Interviewer: The target is a YHS domain-containing protein from Devosiaceae: MALEGYDPVSYFTEPEPIQGVADFEYQWGGVPWYFASAANRDVFMRNPEIYAPQFGGHCVTSLARGYLSDGKPRLYVISGMKLYLFYSVANREAFFKSEETSLLEANSGWGKLSGTLTGEEGSVADAVGKAADVAPAETALTEPEASH

The starting minibinder has 93 residues: MTLEELKAEHDRLFAIFEERFASKISEGGDYAGVIRDPDDPAYRAYRKLQLELGRAFQAAQPDITPETARLFDGARNLNEVFAALHRVLFGPQ

Backbone model:
């Protein structure tokens, strides 16, 4: 289930993302996506890549540091009309300090690491479908941010 | 709001951020606190602007061509996003 069931379109239209409902589902990138309305599902179906989280839903800051970690649906930034996710509040704060550099480095890390998820290079849709399948380089079970 | 009004409001807010940003740098300050402070009225206005752009884009239900997709992929800031949106909503597509 993509984004833990949060509506990917709602990130761009609501102050906070909205939980999708079972009635509004679309299969894309090998996983189910859920929406708060039929309208949001139709919008996503037309242009999924515009609304899907970048880097297969992996944390931008972790990618910039050379490893994969899951982005949390409630820890996000909209920048340049693109959805970015983060593992922790600290990782999102680090992104704010150096946004342009972080994105350049995350794009490089994504190009290198996305192939290891699928055995093929650069498929964002495949990577979104398999974001939870790769053991993150973050081995600590101590969360830096417990409340997000 | 119209796209032109949204652009004008963006330019006004961005000028405020640039001024604060330059001041913060000269003091050795942190960029993120200036721009993305949820308690700052200017940041709240900027977030409202982002949501209005998202809603306008959704309502238009544009047919994204490969050309306009490349414009969005290359956009690094809201000024470039506004240019891409103008092409999508009012361009020669």
């Amino acid at each position: 289930m993509a984004l833990e069931g949060y509506d990917p379109v709602s990130y761009f239209t609501e102050p906070e993302p909205i939980q999708g409902v079972a009635d509004f589902e679309y299969q894309w990138g090998g996983v189910p996506w859920y929406f708060a309305s039929a309208a949001n599902r139709d919008v996503f179906m037309r242009n999924p890549e515009i609304y899907a989280p970048q880097f297969g839903g992996h944390c931008v800051t972790s990618l910039a540091r050379g490893y994969l970690s899951d982005g949390k649906p409630r820890l996000y930034v909209i920048s340049g009309m693109k959805l970015y996710l983060f593992y922790s509040v600290a990782n999102r704060e680090a992104f704010f300090k150096s946004e342009e550099t972080s994105l350049l480095e995350a794009n490089s890390g994504w190009g290198k690491l996305s192939g290891t998820l699928t055995g093929e290079e650069g498929s964002v849709a495949d990577a979104v479908g398999k974001a939870a399948d790769v053991a993150p380089a973050e081995t600590a079970l101590t969360e830096p941010e417990a409340s997000h | 709001m119209t796209l032109e009004e949204l652009k004008a409001e963006h330019d006004r807010l961005f000028a405020i951020f640039e001024e604060r940003f330059a001041s913060k740098i000269s003091e050795g300050g942190d960029y993120a606190g200036v721009i993305r402070d949820p308690d700052d009225p200017a940041y709240r206005a900027y977030r409202k602007l982002q949501l209005e752009l998202g809603r306008a884009f959704q309502a238009a239900q544009p047919d994204i061509t490969p050309e306009t997709a490349r414009l969005f992929d290359g956009a690094r800031n809201l000024n470039e996003v506004f240019a891409a949106l103008h092409r999508v909503l009012f361009g020669p597509q």

How does it sit?

Designer: Its second helix lies across the target's Thr13 to Pro15, Val43, Ile50 and Tyr51, while its fourth meets target Gly80 and Met81. Nothing here is assayed; structures and binding effects alike are a model's predictions.

Interviewer: What does alanine 32 to phenylalanine do? This loop residue grazes target Phe96.

Designer: It is predicted to boost binding, and the design becomes the incumbent, the base for further mutations. The new ring finds no stable partner, so the contacts don't explain the gain.

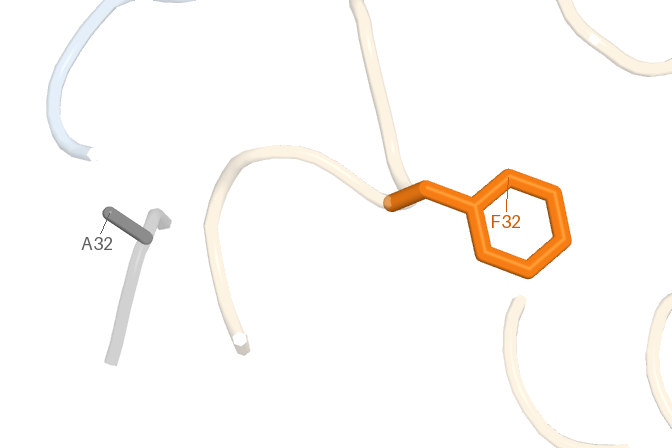
Alanine 32 to phenylalanine, old side chain gray and new orange; target residues, blue when drawn, are out of range. The close-ups each come from a single predicted structure, whose polar contacts are dashed; the text goes by what most predictions agree on, which may be fewer bonds.

Interviewer: And glutamine 58 to serine, in helix 2? The glutamine hydrogen-bonds to target Asn40 and rests against Val43.

Designer: Predicted binding gets a boost, and serine stays. It keeps the Val43 contact without the hydrogen bond, suggesting that a small side chain fits better here.

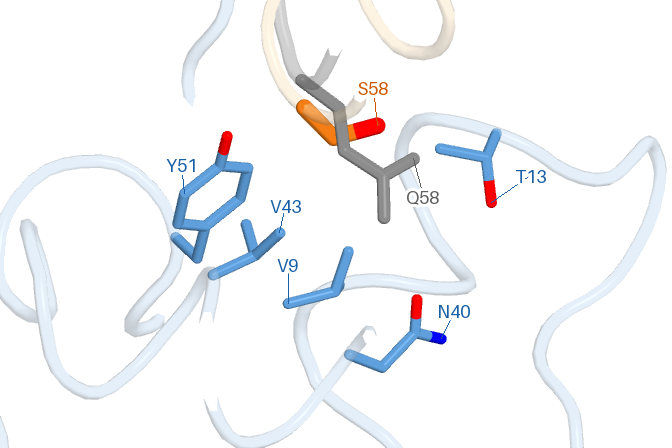
Glutamine 58 to serine, near target Asn40 and Val43.

Interviewer: What about leucine 51 to proline, arginine 55 to isoleucine and leucine 78 to phenylalanine? Binder Leu51 covers target Thr13 to Pro15, Arg55 bonds to that threonine's backbone, and Leu78 has no lasting contact.

Designer: They are predicted to diminish binding sharply, leaving no reliable pose. Proline may distort helix 2, though its effect isn't isolated.

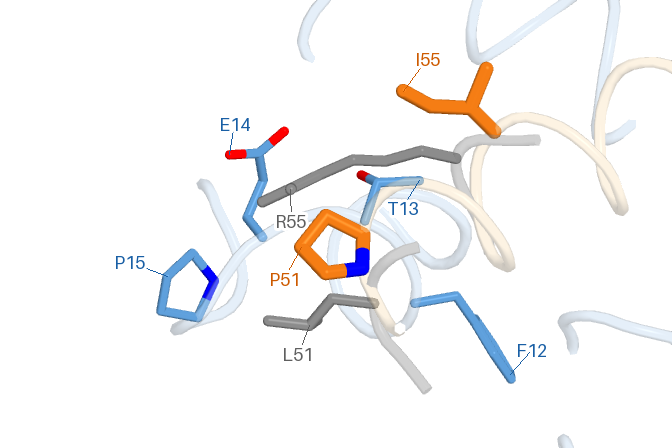
Leucine 51 to proline and arginine 55 to isoleucine, beside target Phe12 to Pro15.

Interviewer: Take leucine 51 to isoleucine with serine 58 to alanine, facing that same stretch and target Val43 respectively.

Designer: The pair is predicted to boost binding and is carried forward. Both keep their contacts, and binder Arg55 gains a salt bridge to target Glu14. Alanine plausibly suits both the helix and the nonpolar valine, but either mutation could be responsible.

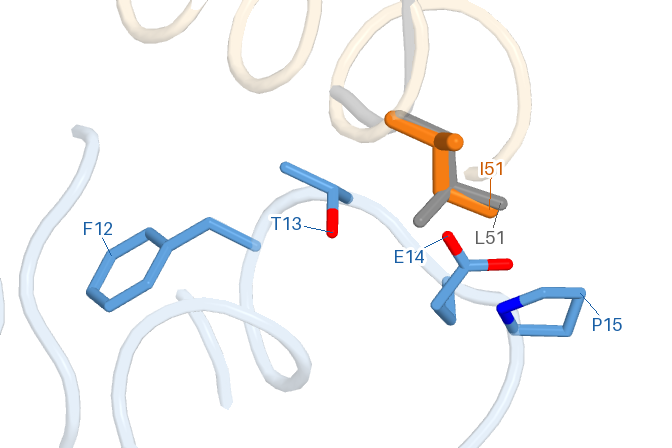
Leucine 51 to isoleucine, beside target Thr13, Glu14 and Pro15.

Interviewer: And alanine 58 to tyrosine, glutamine 61 to glutamate and isoleucine 64 to threonine? Between them, the originals touch target Val43, Arg46 and Asn47.

Designer: Modelled binding diminishes greatly, with no dependable placement. Tyrosine may be too bulky for position 58.

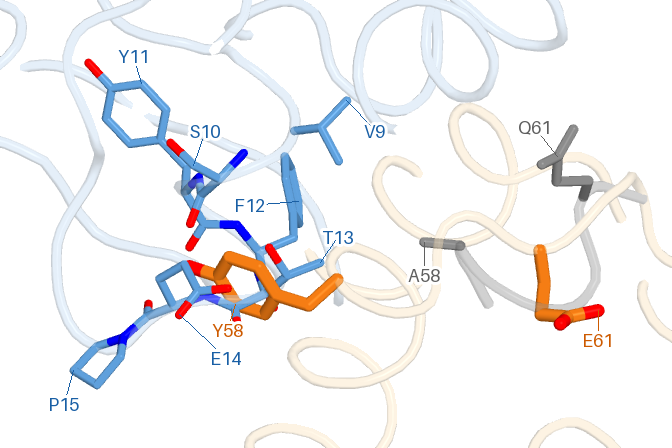
Alanine 58 to tyrosine and glutamine 61 to glutamate, with target Val9 to Pro15.

Interviewer: How about glutamine 61 to arginine with phenylalanine 72 to asparagine? The glutamine meets target Val43 and Arg46; the phenylalanine, in helix 3, meets target Ile50 and Lys82.

Designer: This design is predicted to diminish binding severely, and its pose is uncertain. A small polar asparagine would probably cover Ile50 poorly, and arginine might repel Arg46.

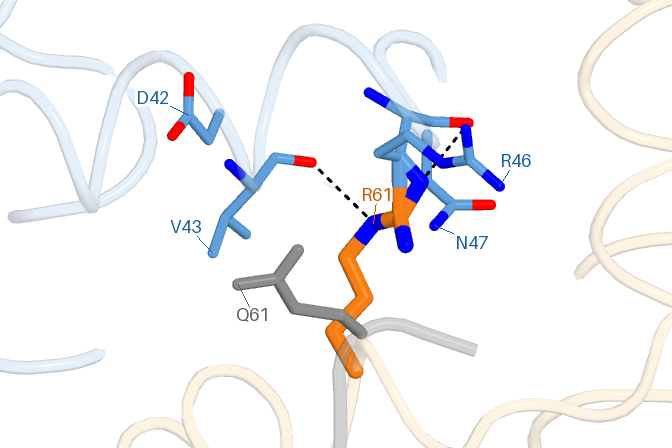
Glutamine 61 to arginine, near target Val43, Arg46 and Asn47.

Interviewer: Consider arginine 47 to isoleucine, phenylalanine 57 to methionine and glutamine 61 to tyrosine. The arginine bonds to target Pro15's backbone, the phenylalanine covers target Ile50, Tyr51 and Met81, and the glutamine sits as before.

Designer: Expected binding is greatly diminished, and no clear pose emerges. Isoleucine cannot supply arginine's side-chain hydrogen bond, one of several possible causes.

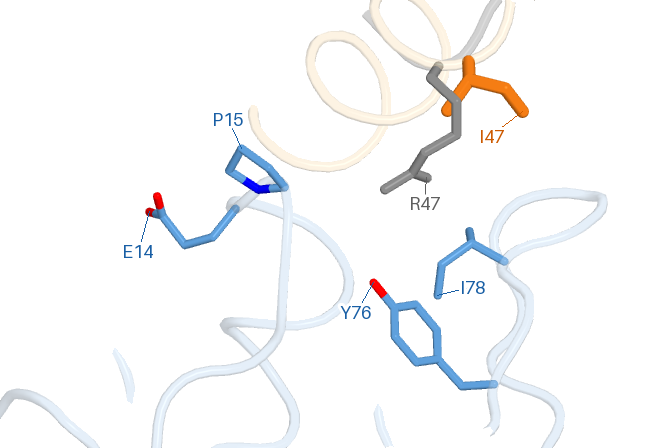
Arginine 47 to isoleucine, near target Pro15 and Ile78.

Interviewer: What of aspartate 73 to leucine? That helix 3 residue makes a backbone hydrogen bond with target Lys82.

Designer: Predicted binding is about level, so the incumbent stands. Leucine keeps the bond and nestles against target Glu49 and Ile50, but binder Asp63 loses its salt bridge to target Arg46, perhaps offsetting the added packing.

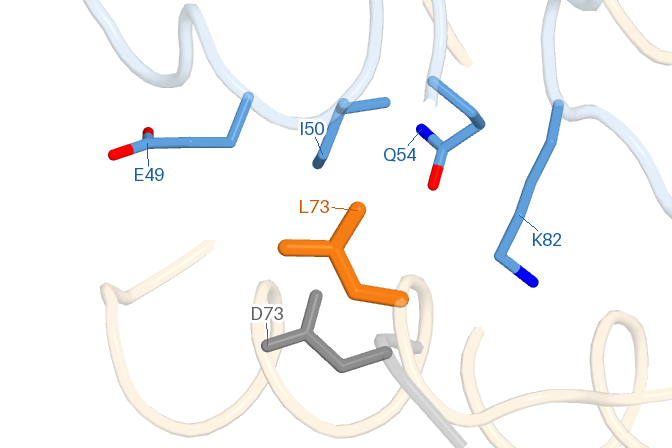
Aspartate 73 to leucine, with target Glu49, Ile50 and Lys82.

Interviewer: And asparagine 77 to histidine, a loop position without a steady partner?

Designer: Computed binding hardly changes, and the mutation isn't kept. Histidine hydrogen-bonds to target Glu100, which may only repay the cost of displacing water.

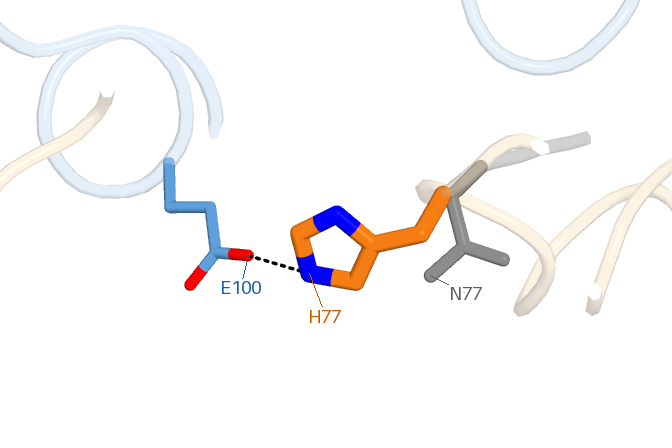
Asparagine 77 to histidine, with target Glu100.

Interviewer: How do arginine 36 to tyrosine, tyrosine 43 to tryptophan and aspartate 63 to tyrosine fare? The arginine leans on target Phe96 and pairs with Glu99, the aspartate pairs with target Arg46, and binder Tyr43 has no regular contact.

Designer: They are predicted to diminish binding. Binder Tyr36 still meets Phe96 and hydrogen-bonds to Glu99, while the other two find no partner. Losing two salt bridges may be the cost.

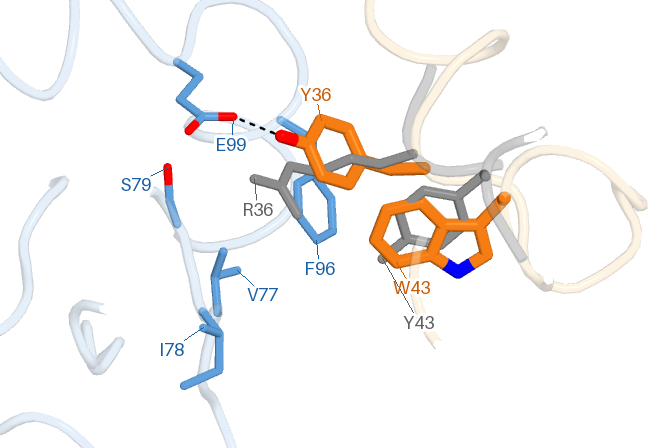
Arginine 36 to tyrosine and tyrosine 43 to tryptophan, with target Ile78, Phe96 and Glu99.

Interviewer: Then phenylalanine 32 to glutamine, glycine 33 to histidine and glutamine 50 to leucine? The loop pair skims target Phe96, Lys97 and Glu99; binder Gln50 hydrogen-bonds to target Ile78's backbone.

Designer: Predicted binding diminishes steeply, without a trustworthy pose. Leucine may leave that backbone group unsatisfied, though the loop mutations could contribute.

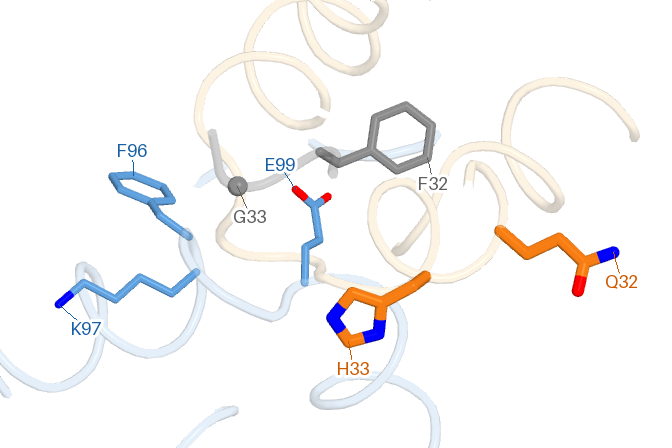
Phenylalanine 32 to glutamine and glycine 33 to histidine, near target Phe96, Lys97 and Glu99.

Interviewer: What about glycine 33 to tryptophan with alanine 58 to leucine? The glycine brushes target Phe96 and Lys97, and the alanine touches target Val43.

Designer: The pair is predicted to diminish binding. Tryptophan lies against Phe96 and leucine against Val43, but binder Phe57 comes off target Tyr51. Bulk at 58 may prop the helix away.

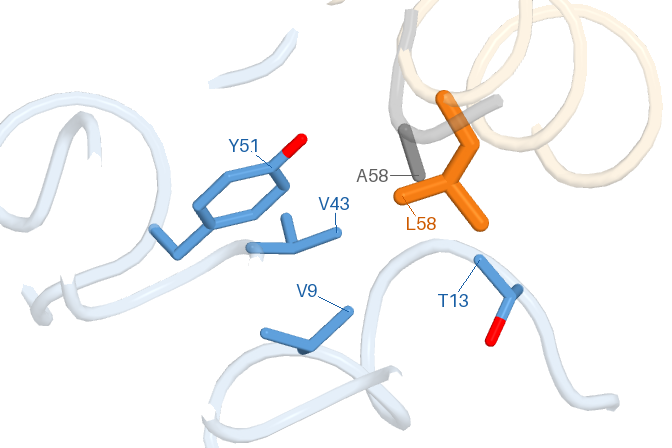
Alanine 58 to leucine, near target Val43 and Tyr51.

Interviewer: And valine 34 to isoleucine, arginine 55 to tyrosine and aspartate 73 to tryptophan? On the target, the valine grazes Phe96, the arginine holds Thr13 and Glu14, and the aspartate meets Lys82.

Designer: Binding is predicted to diminish drastically, with no convincing arrangement. Tyrosine cannot replace the salt bridge to Glu14, which may be part of the reason.

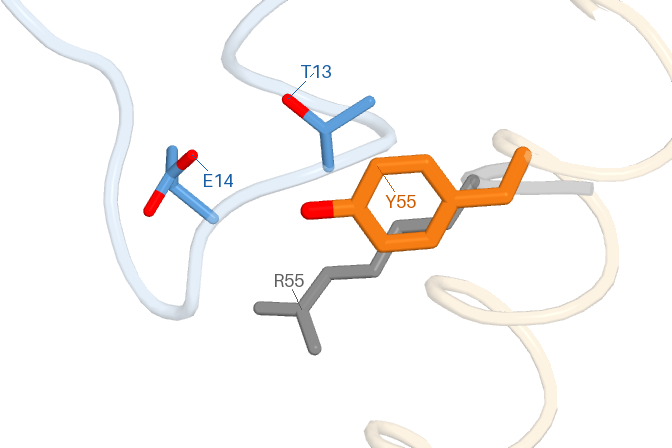
Arginine 55 to tyrosine, beside target Thr13 and Glu14.

Interviewer: Take leucine 53 to histidine with phenylalanine 57 to methionine. Both originals press on target Met81, the ring also on Ile50 and Tyr51.

Designer: Modelled binding diminishes. Both replacements only skim those partners, and the more polar histidine may suit Met81 poorly.

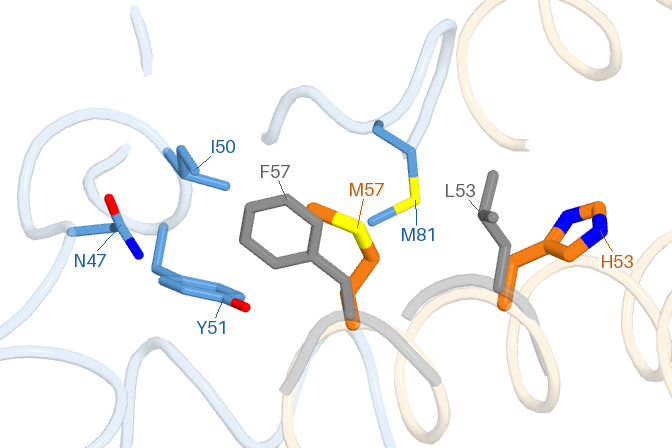
Leucine 53 to histidine and phenylalanine 57 to methionine, with target Ile50, Tyr51 and Met81.

Interviewer: What does aspartate 63 to tyrosine do alone, given the aspartate's salt bridge to target Arg46?

Designer: Predicted binding stays much the same, and the incumbent remains. Tyrosine has no steady contact, while binder Gln61 switches to target Asn47 and Tyr51. This bridge looks dispensable, pointing to position 36 or 43 in the earlier triple mutation.

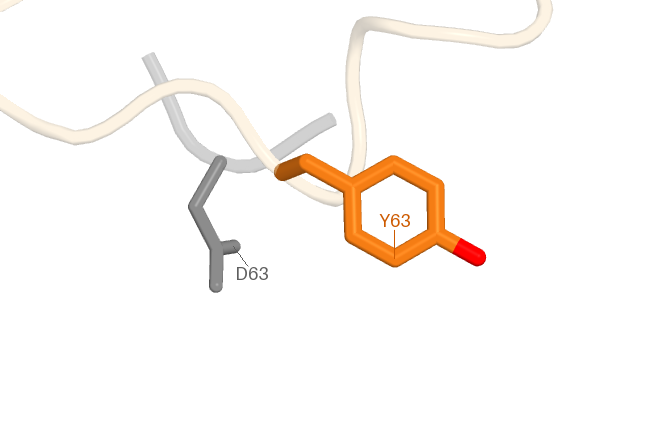
Aspartate 63 to tyrosine, with no target residue close enough to draw.

Interviewer: How about valine 34 to arginine, glutamine 50 to tyrosine and arginine 55 to glutamine? The originals reach target Phe96, Ile78, and Thr13 with Glu14, respectively.

Designer: They are predicted to diminish binding heavily, leaving the pose unresolved. Disturbing two hydrogen bonds to the target's backbone is a plausible cause.

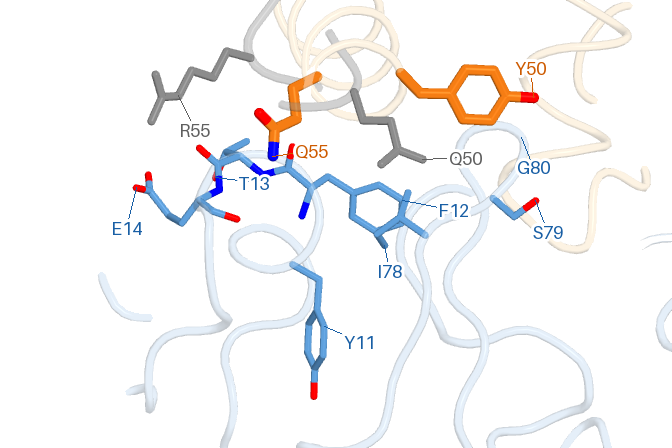
Glutamine 50 to tyrosine and arginine 55 to glutamine, near target Thr13, Glu14 and Ile78.

Interviewer: And phenylalanine 57 to isoleucine, aspartate 73 to leucine and glycine 74 to glutamine? The ring covers target Ile50, Tyr51 and Met81; the aspartate bonds to target Lys82, which the glycine brushes.

Designer: This design is predicted to boost binding greatly and becomes the incumbent. The pose shifts: binder Leu73 settles on target Glu49 and Ile50, and binder Gln61 hydrogen-bonds to target Asn47 and Tyr51. The isoleucine touches only lightly, and the new glutamine has no stable partner. Since Leu73 alone is neutral, the combination may let the binder reseat.

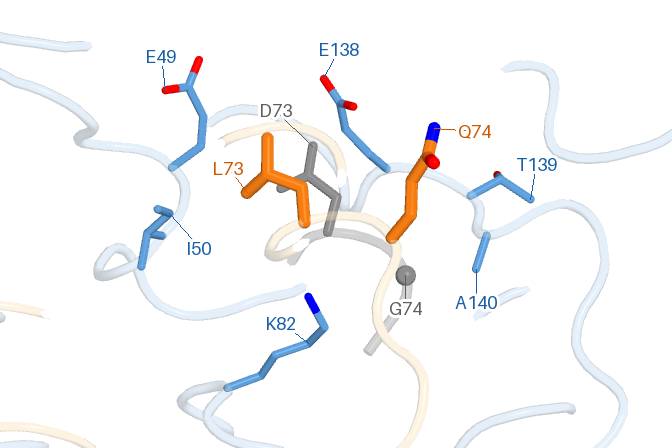
Aspartate 73 to leucine and glycine 74 to glutamine, with target Glu49, Ile50 and Lys82.

Interviewer: What about tyrosine 31 to threonine, glycine 33 to phenylalanine and glycine 54 to leucine? Only binder Gly54 makes contact, grazing target Phe12, Thr13 and Met81.

Designer: Expected binding diminishes sharply, and no credible pose remains. Leucine may not fit where helix 2 passes the target, though the loop mutations aren't excluded.

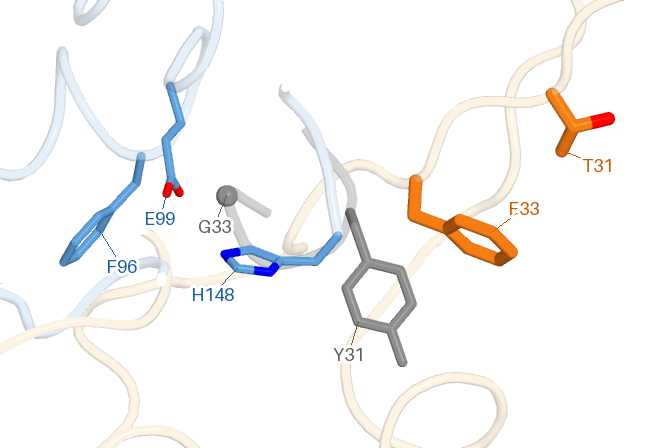
Tyrosine 31 to threonine and glycine 33 to phenylalanine, with target Phe96, Glu99 and His148.

Interviewer: Which design ranks highest overall?

Designer: The incumbent, carrying Phe32, Ile51, Ile57, Ala58, Leu73 and Gln74, is predicted to bind far better than the start: MTLEELKAEHDRLFAIFEERFASKISEGGDYFGVIRDPDDPAYRAYRKLQIELGRAIAAAQPDITPETARLFLQARNLNEVFAALHRVLFGPQ

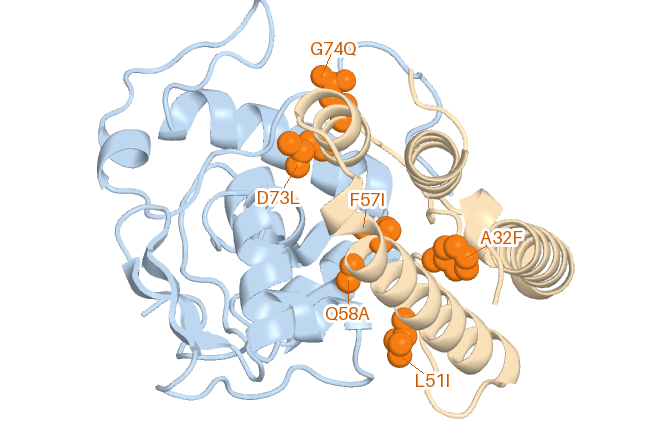
The final complex, target pale blue and binder pale orange, with mutated side chains as orange spheres.

Interviewer: What does this target want from a binder?

Designer: The predictions favor polar anchors along helix 2: Arg47, Gln50 and Arg55 bonding to the target's backbone, and Gln61 reaching target Asn47 and Tyr51. Binder Arg55 and Arg36 supply positive charge for target Glu14 and Glu99.

They also favor nonpolar cover: binder Ile51 over target Thr13 to Pro15, binder Leu53, Leu78 and Val81 around target Met81, and binder Phe72 and Leu73 on target Ile50, with Leu73 accompanied by Ile57 and Gln74. Binder position 58, and probably 54, should stay small. Avoid proline in helix 2, bulk at those two positions and replacing the anchors, although these warnings all rest on designs with several mutations at once.